Designing an antibody Fv against a DUF3846 domain-containing protein

The target was a DUF3846 domain-containing protein from Eubacteriales: MRVLIIEPRKCPHVAEIDGSLKSMQEIVGGHIEAICPFADKVAIVCDEESKLKSDTEWNRLIPECNDVIKGTFFICGVDGAEFTDLSPELAEKYRNYFRYPPIRIDENGSIHVID

The starting Fv, numbered sequentially along each chain, was: VH: EVKLVESGGDLVKPGGSLKLSCAASGFNFATYTMSWVRQTPDKRLEWVATIYNILNEKYYPDSVKGRFTISRDNAKNTLYLQIDSLKSEDTAIYFCARREHIGRLAYWGQGTSVTVSS VL: DIVMTQSPATLSVTPGDRVSLSCRASQTVGIVLHWYQQKSHESPRLLIKFASTLMSGIPSRFSGSGSGSDFTLSINSVEPEDVGVYYCQNFANLKLTFGGGTKLEIK

Computed backbone of the complex, before any changes:
């Protein structure tokens, strides 16, 4: 399954994963949740317990849902309740979208853009 | 506007069953994880079920596991809670709620009342 | 399992008072602590997400602080409309856990 992986402080990269729940949970480092803040048929798959973890880095701002993702996440396609391949067009779109800006969050939850 | 409307609450005897419904409107229901939370007569809030928007994964606390079944029909924008083997402890107002990122509940319905009386 | 303990159980105040409501987790929960207000005959309303972030439309007299295991909801100057029950809530280990609530009333 083709996905776009977004790691803290790194450029997004395309990867092939086997699509199993275990594989997805290993990538994000915890139990997955899927949020769909965009009009495209894609999901952000992230660790729903990431903000419990002190050793996990803040990653990207998601203005569309007024939230910040902590830790590694990925983007894949979605059809109903099923994950699908991310098309090459959407992979390039979201590679560009998540290239900027890297962020830092202080102890009070305030968001700071890192140059 | 996000709107959640519960129904199906009733007075039932111990050992009985009910099916609660929650009609959703004003948002793309299929893209949200949904939960049921109950409020007992002593005003305590207790989470009782979650169904995820993807893979239809379902989770319950031990207190209701095996008796409660959450389900959804995305074509009808409706969430369900099947409650079997009802106990007096299940007497509560049952709310459906839309889950947001990392387990917070920004939108709640008005609730439906379940009374289990011998 | 995580236990959320709120204190006091009831808080009787005069309008204009500054008040603080306590919530303690039995284990560290980082900033994964949300506050809800429930007025009489209403459903709960999310006030504060992630310990300290006010939800849109919530009056600025409300604030939240804390991290780890000890959390505080503060109301800078209580108004009569603030009467109700306040709940803290954590999400961990796939479970949503609520505190027992603090009832705020006007004397």
């Amino acid at each position: 399954m083709r996905v776009l992986i977004i790691e803290p402080r790194k450029c997004p990269h395309v990867a092939e994963i086997d699509g199993s729940l275990k594989s997805m949970q290993e990538i994000v480092g915890g139990h997955i949740e899927a949020i769909c803040p965009f009009a495209d048929k894609v999901a952000i798959v992230c660790d729903e317990e990431s903000k419990l973890k002190s050793d996990t880095e803040w990653n990207r701002l998601i203005p569309e849902c007024n939230d910040v993702i902590k830790g590694t996440f990925f983007i894949c396609g979605v059809d109903g309740a099923e994950f699908t391949d991310l098309s090459p067009e959407l992979a390039e779109k979201y590679r560009n979208y998540f290239r900027y800006p890297p962020i830092r969050i202080d102890e009070n939850g305030s968001i700071h853009v890192i140059d | 506007e996000v709107k959640l409307v519960e129904s199906g609450g009733d007075l039932v005897k111990p050992g009985g069953s009910l099916k609660l419904s929650c009609a959703a409107s004003g948002f793309n229901f299929a893209t949200y994880t949904m939960s049921w939370v109950r409020q007992t007569p002593d005003k305590r809030l207790e989470w009782v079920a979650t169904i995820y928007n993807i893979l239809n994964e379902k989770y319950y606390p031990d207190s209701v596991k095996g008796r409660f079944t959450i389900s959804r029909d995305n074509a009808k924008n409706t969430l369900y809670l099947q409650i079997d083997s009802l106990k007096s402890e299940d007497t509560a107002i049952y709310f459906c709620a839309r889950r947001e990122h990392i387990g917070r509940l920004a939108y709640w319905g008005q609730g439906t009342s379940v009374t289990v009386s011998s | 399992d995580i236990v959320m303990t709120q204190s006091p159980a009831t808080l009787s105040v005069t309008p204009g008072d500054r008040v603080s409501l306590s919530c303690r987790a039995s284990q560290t929960v980082g900033i994964v602590l949300h506050w809800y207000q429930q007025k009489s005959h209403e459903s709960p309303r999310l006030l504060i997400k992630f310990a300290s972030t006010l939800m849109s439309g919530i009056p600025s007299r409300f604030s939240g602080s804390g991290s780890g295991s000890d959390f505080t909801l503060s109301i800078n100057s209580v108004e009569p409309e603030d009467v109700g029950v306040y709940y803290c809530q954590n999400f961990a280990n796939l479970k949503l856990t609520f505190g027992g609530g603090t009832k705020l009333e006007i004397k």

All structures and outcomes here came from computing and comparing predicted interfaces, not from measurement.

Heavy His101Arg was flagged as probably binding far more loosely than the starting design. In CDR-H3, the histidine had hydrogen-bonded to target Glu33 and rested against both Glu33 and Asp67. Arginine formed salt bridges with both acids and reached target Ile35, but brought its positive charge close to target Lys51. Meanwhile, heavy Ile102 lost its contacts with target Glu33 and Glu48, and heavy Arg104 lost its salt bridge to target Asp67. Repulsion and disturbed neighbours likely outweighed the new pairings, and histidine stayed.

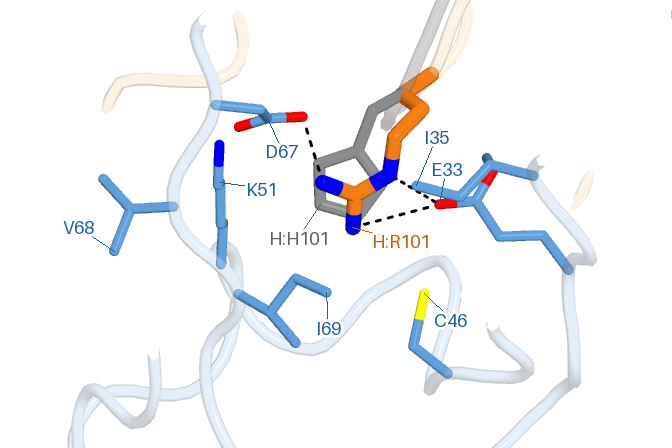
Heavy His101Arg near target Glu33, Lys51 and Asp67, with the old side chain in gray, the new one in orange and target residues in blue. These views use one predicted model apiece and draw its polar contacts as dashes; the text goes by what most predictions agree on, which may be fewer bonds.

For heavy Ile102Lys, the prediction was impaired binding. This CDR-H3 isoleucine had lain against target Glu48 and Lys51 while its backbone hydrogen-bonded to target Glu33. Lysine kept those contacts, adding a salt bridge to Glu33 and a hydrogen bond to the backbone of target Asp47. However, heavy His101 let go of target Glu33 and bonded to Asp67 instead. A positive charge beside target Lys51, competing with the histidine for the same acid, may have cost more than it gained. The change was dropped.

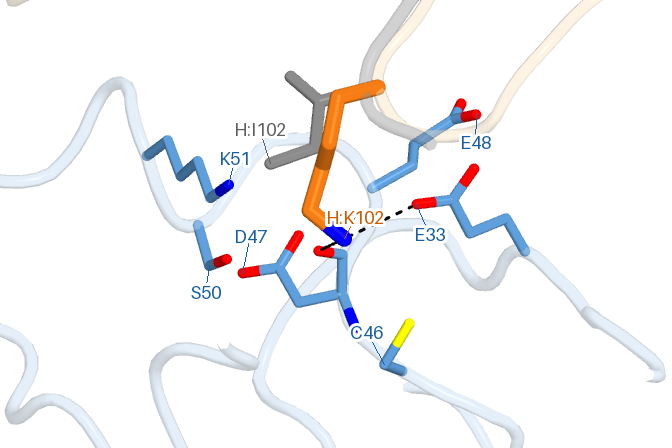
Heavy Ile102Lys among target Glu33, Asp47, Glu48 and Lys51.

The heavy Arg99Gln variant was predicted to lose a great deal of affinity. The arginine, also in CDR-H3, had formed a salt bridge with target Glu48, which the shorter, neutral glutamine could not reproduce. The variant could not be placed reliably on the target, so its contacts were unknown, but the result suggested that this charge pair was an anchor. Arginine was retained.

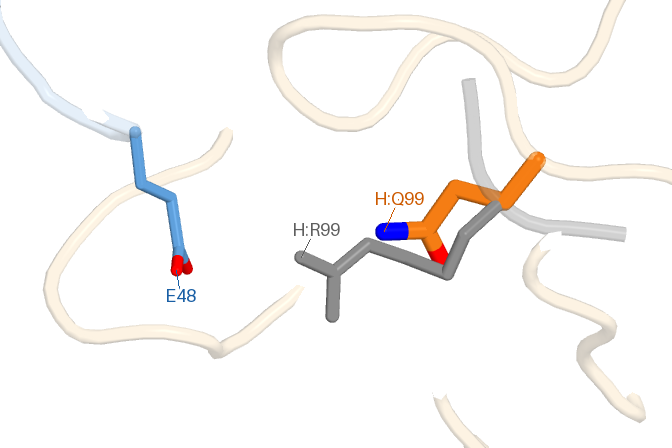
Heavy Arg99Gln beside target Glu48.

Introducing light Val32Trp sharply decreased the modelled affinity. In CDR-L1, valine had nestled against Lys51 and Leu52 on a target helix. No dependable bound structure emerged with tryptophan. Its large double ring plausibly did not fit the space that valine filled, and the working design stayed as it was.

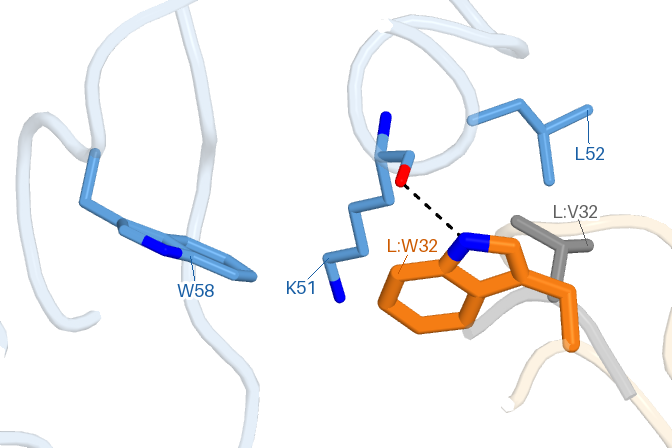
Light Val32Trp with target Lys51, Leu52 and Trp58.

Heavy Ile54Leu came out as probably looser than the working design and was set aside. From CDR-H2, isoleucine had touched target Ala34, Ala81, Glu82 and Phe83, whereas leucine reached only Phe83. Hydrogen bonds from heavy Asn53 and Leu55 to the target backbone, at Ala34 and Ala81 respectively, also disappeared. Since the two side chains are the same size, the position of the branch seemed to matter for seating the loop.

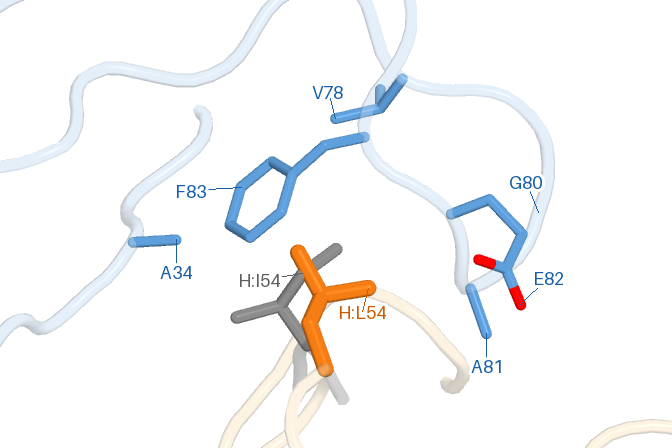
Heavy Ile54Leu near target Ala34, Ala81, Glu82 and Phe83.

The computed result for light Phe50Leu was weaker binding, so phenylalanine remained. Both side chains at this CDR-L2 position leaned on target Lys51. Elsewhere, heavy His101 gained a hydrogen bond to that lysine and heavy Ile102 lost touch with target Glu48. These shifts did not clearly explain the loss, though a flat aromatic ring may support a lysine better than leucine can.

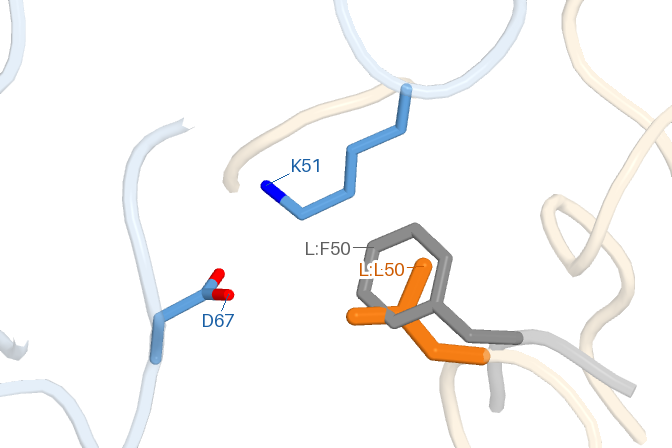
Light Phe50Leu with target Lys51 and Asp67.

The light Lys49Tyr variant was expected to keep about the same affinity. This framework lysine had hydrogen-bonded to the backbone of target Asn66, a residue that tyrosine only grazed. The bond apparently contributed little, but with nothing gained, the change was not carried forward.

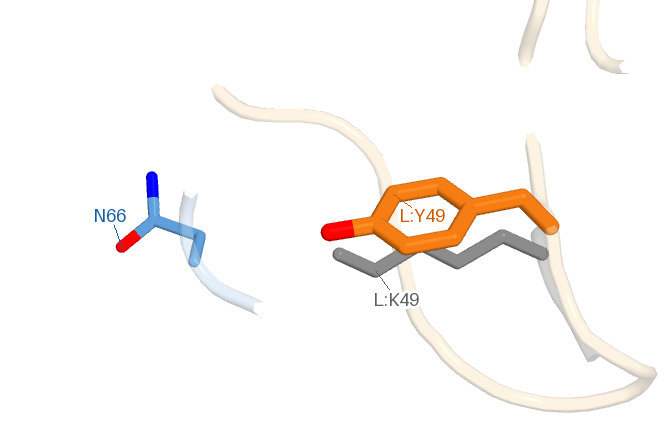
Light Lys49Tyr beside target Asn66.

Putting light Val32Ile into the binder greatly reduced its predicted affinity. Isoleucine is just one carbon larger than valine, yet, as with tryptophan, the way the variant sat on the target was left uncertain. Together, the two results suggested very little spare room against target Lys51 and Leu52. Valine stayed.

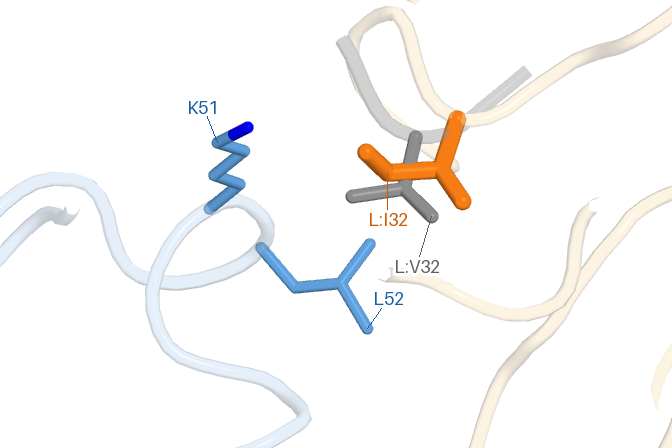
Light Val32Ile next to target Lys51 and Leu52.

Light Ile31Gln was flagged as probably much looser than the working design and was discarded. The CDR-L1 isoleucine had rested on target Trp58, while glutamine found no lasting partner. Light Ala92 also lost contact with target Leu52. A polar amide was likely a poor substitute for a hydrocarbon surface against the tryptophan ring.

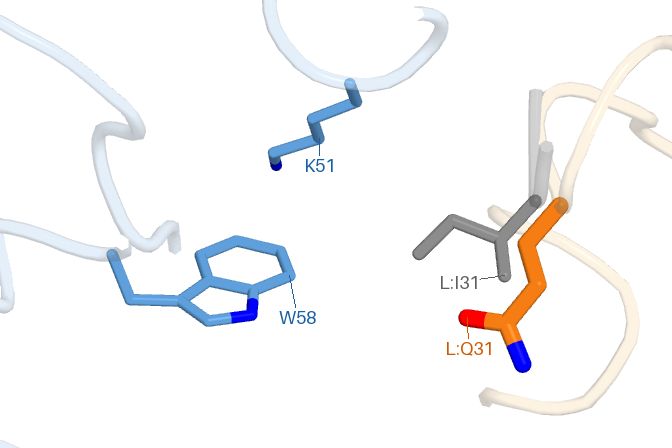
Light Ile31Gln with target Lys51 and Trp58.

For light Asn93Lys, the prediction was essentially unaltered binding. This CDR-L3 position hydrogen-bonded to target Glu49 through its backbone both before and after the change, which probably explained why swapping the side chain mattered so little. The working design kept asparagine.

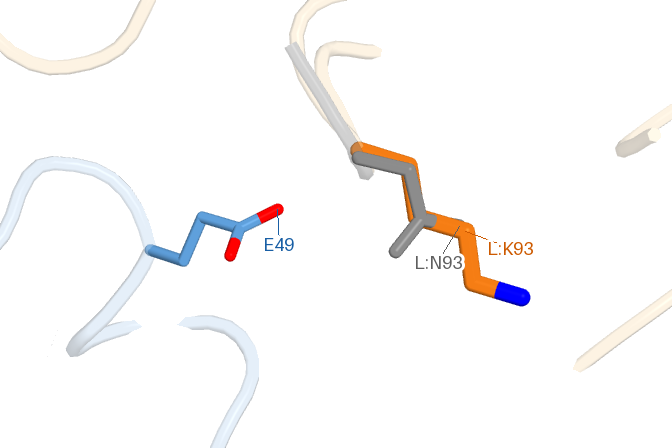
Light Asn93Lys beside target Glu49.

The heavy Asn56Ile variant gained predicted affinity and became the working design. Asparagine in CDR-H2 had only brushed target Ala81, whereas isoleucine settled against it with no other contacts altered. A nonpolar side chain suits alanine's methyl group, and it likely extended the hydrophobic patch formed by heavy Ile54 and Leu55.

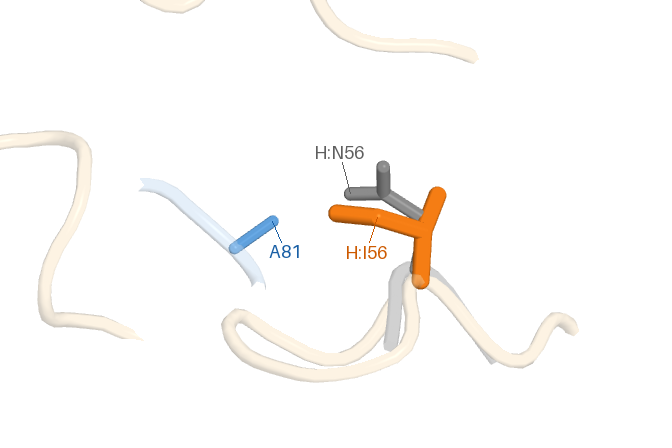
Heavy Asn56Ile next to target Ala81.

Introducing heavy Ile102Glu increased the computed affinity. Glutamate preserved isoleucine's backbone hydrogen bond to target Glu33 and its packing against Glu48 and Lys51. It added a salt bridge to target Lys51, plus hydrogen bonds to that residue's backbone and to target Ser50. Heavy His101 also bonded to target Lys51, and light Phe91 reached target Glu49. Taken with the earlier lysine variant, this suggested that the target's Lys51 set the charge preference here, despite the surrounding acids. The change joined heavy Asn56Ile in the working design.

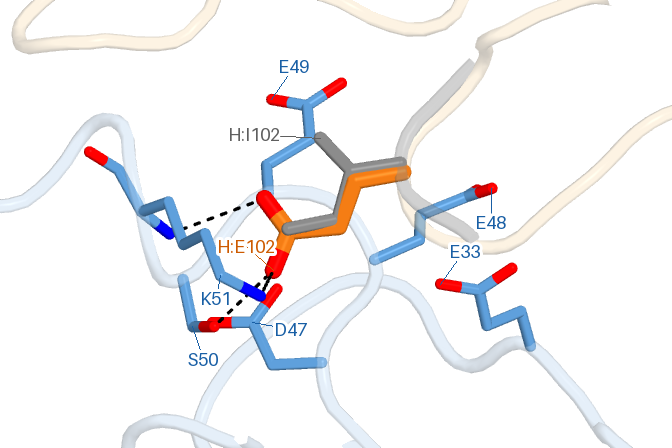
Heavy Ile102Glu among target Glu33, Glu48, Ser50 and Lys51.

Heavy Leu55Pro registered as probably looser than the working design. Leucine in CDR-H2 had touched target Phe83 and made a backbone-to-backbone hydrogen bond with target Ala81. Proline still met Phe83 and reached target Leu21, but the hydrogen bond vanished, as did the contact between heavy Ile56 and target Ala81. Proline lacks an amide hydrogen and constrains the backbone, either of which could account for this. Leucine was kept.

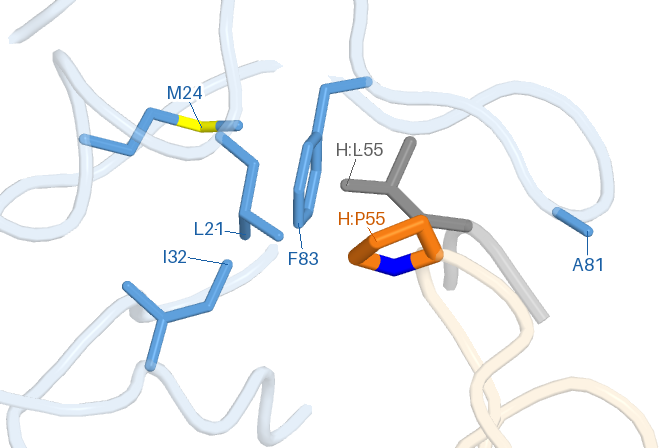
Heavy Leu55Pro near target Leu21, Ala81 and Phe83.

Modelled binding for heavy Thr31Arg was about unchanged. In CDR-H1, arginine maintained threonine's contact with target Cys36 and added hydrogen bonds to the backbone of target Phe38 and Ala39. The extra contacts brought no evident benefit, perhaps because pinning down a long, well-hydrated side chain has its own cost. Threonine stayed.

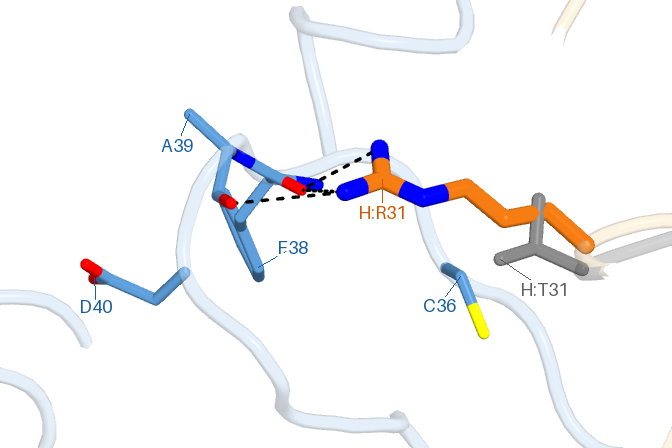
Heavy Thr31Arg with target Cys36, Phe38 and Ala39.

The light Ile31Arg variant was predicted to lose affinity and was not adopted. Arginine gave up isoleucine's contact with target Trp58 for a hydrogen bond to the backbone of target Asn108. Heavy Glu102 also lost its bond to the backbone of target Lys51 and sat close to the like-charged target Glu33. As with glutamine, the likely lesson was that the tryptophan favored a nonpolar partner.

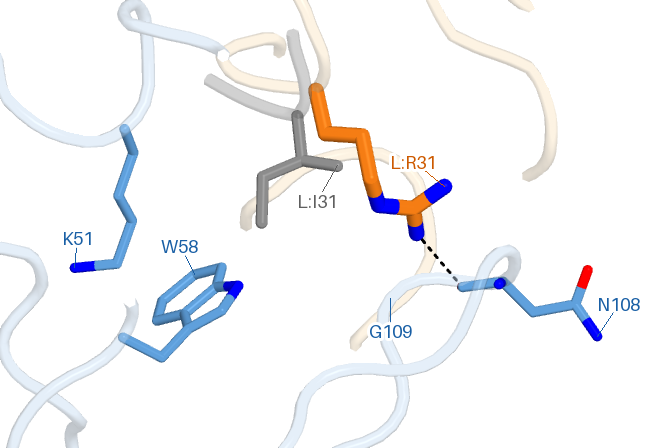
Light Ile31Arg near target Lys51, Trp58 and Asn108.

The best design overall combined heavy Asn56Ile and heavy Ile102Glu. It had a confidently modelled interface and was predicted to bind far better than the start.

Its sequence was: VH: EVKLVESGGDLVKPGGSLKLSCAASGFNFATYTMSWVRQTPDKRLEWVATIYNILIEKYYPDSVKGRFTISRDNAKNTLYLQIDSLKSEDTAIYFCARREHEGRLAYWGQGTSVTVSS VL: DIVMTQSPATLSVTPGDRVSLSCRASQTVGIVLHWYQQKSHESPRLLIKFASTLMSGIPSRFSGSGSGSDFTLSINSVEPEDVGVYYCQNFANLKLTFGGGTKLEIK

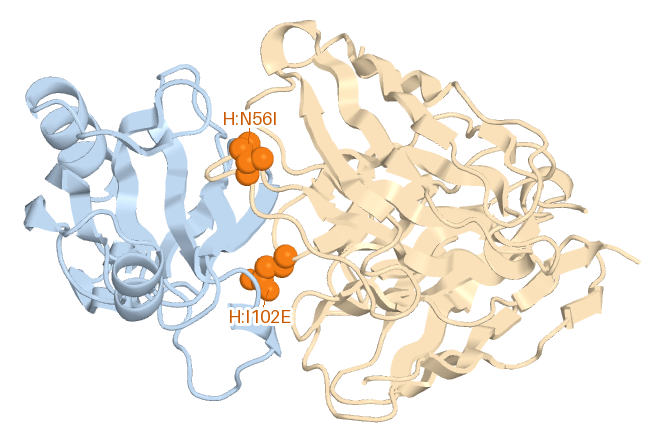
The whole final complex, with the target in pale blue, the binder in pale orange and the side chains from heavy Asn56Ile and Ile102Glu as orange spheres.

Against this target, the predictions favored charges matched to individual partners in CDR-H3: heavy Arg99 with target Glu48, heavy Glu102 with target Lys51 and, though it was never varied, heavy Arg104 with target Asp67. Heavy His101 linked target Glu33 and Lys51. Around these, they favored closely fitted nonpolar side chains: heavy Ile54, Leu55 and Ile56 on the target patch around Ala81 and Phe83, light Ile31 on target Trp58, a small light Val32 against target Lys51 and Leu52, and an aromatic light Phe50 against the same lysine.

The predictions argued against adding positive charge at heavy 101 or 102, removing it at heavy 99, enlarging light 32 or making light 31 polar. They also disfavored leucine at heavy 54 and proline at heavy 55, both of which broke hydrogen bonding to the target backbone. Heavy 31, light 49 and light 93 tolerated the changes tried, with no predicted gain.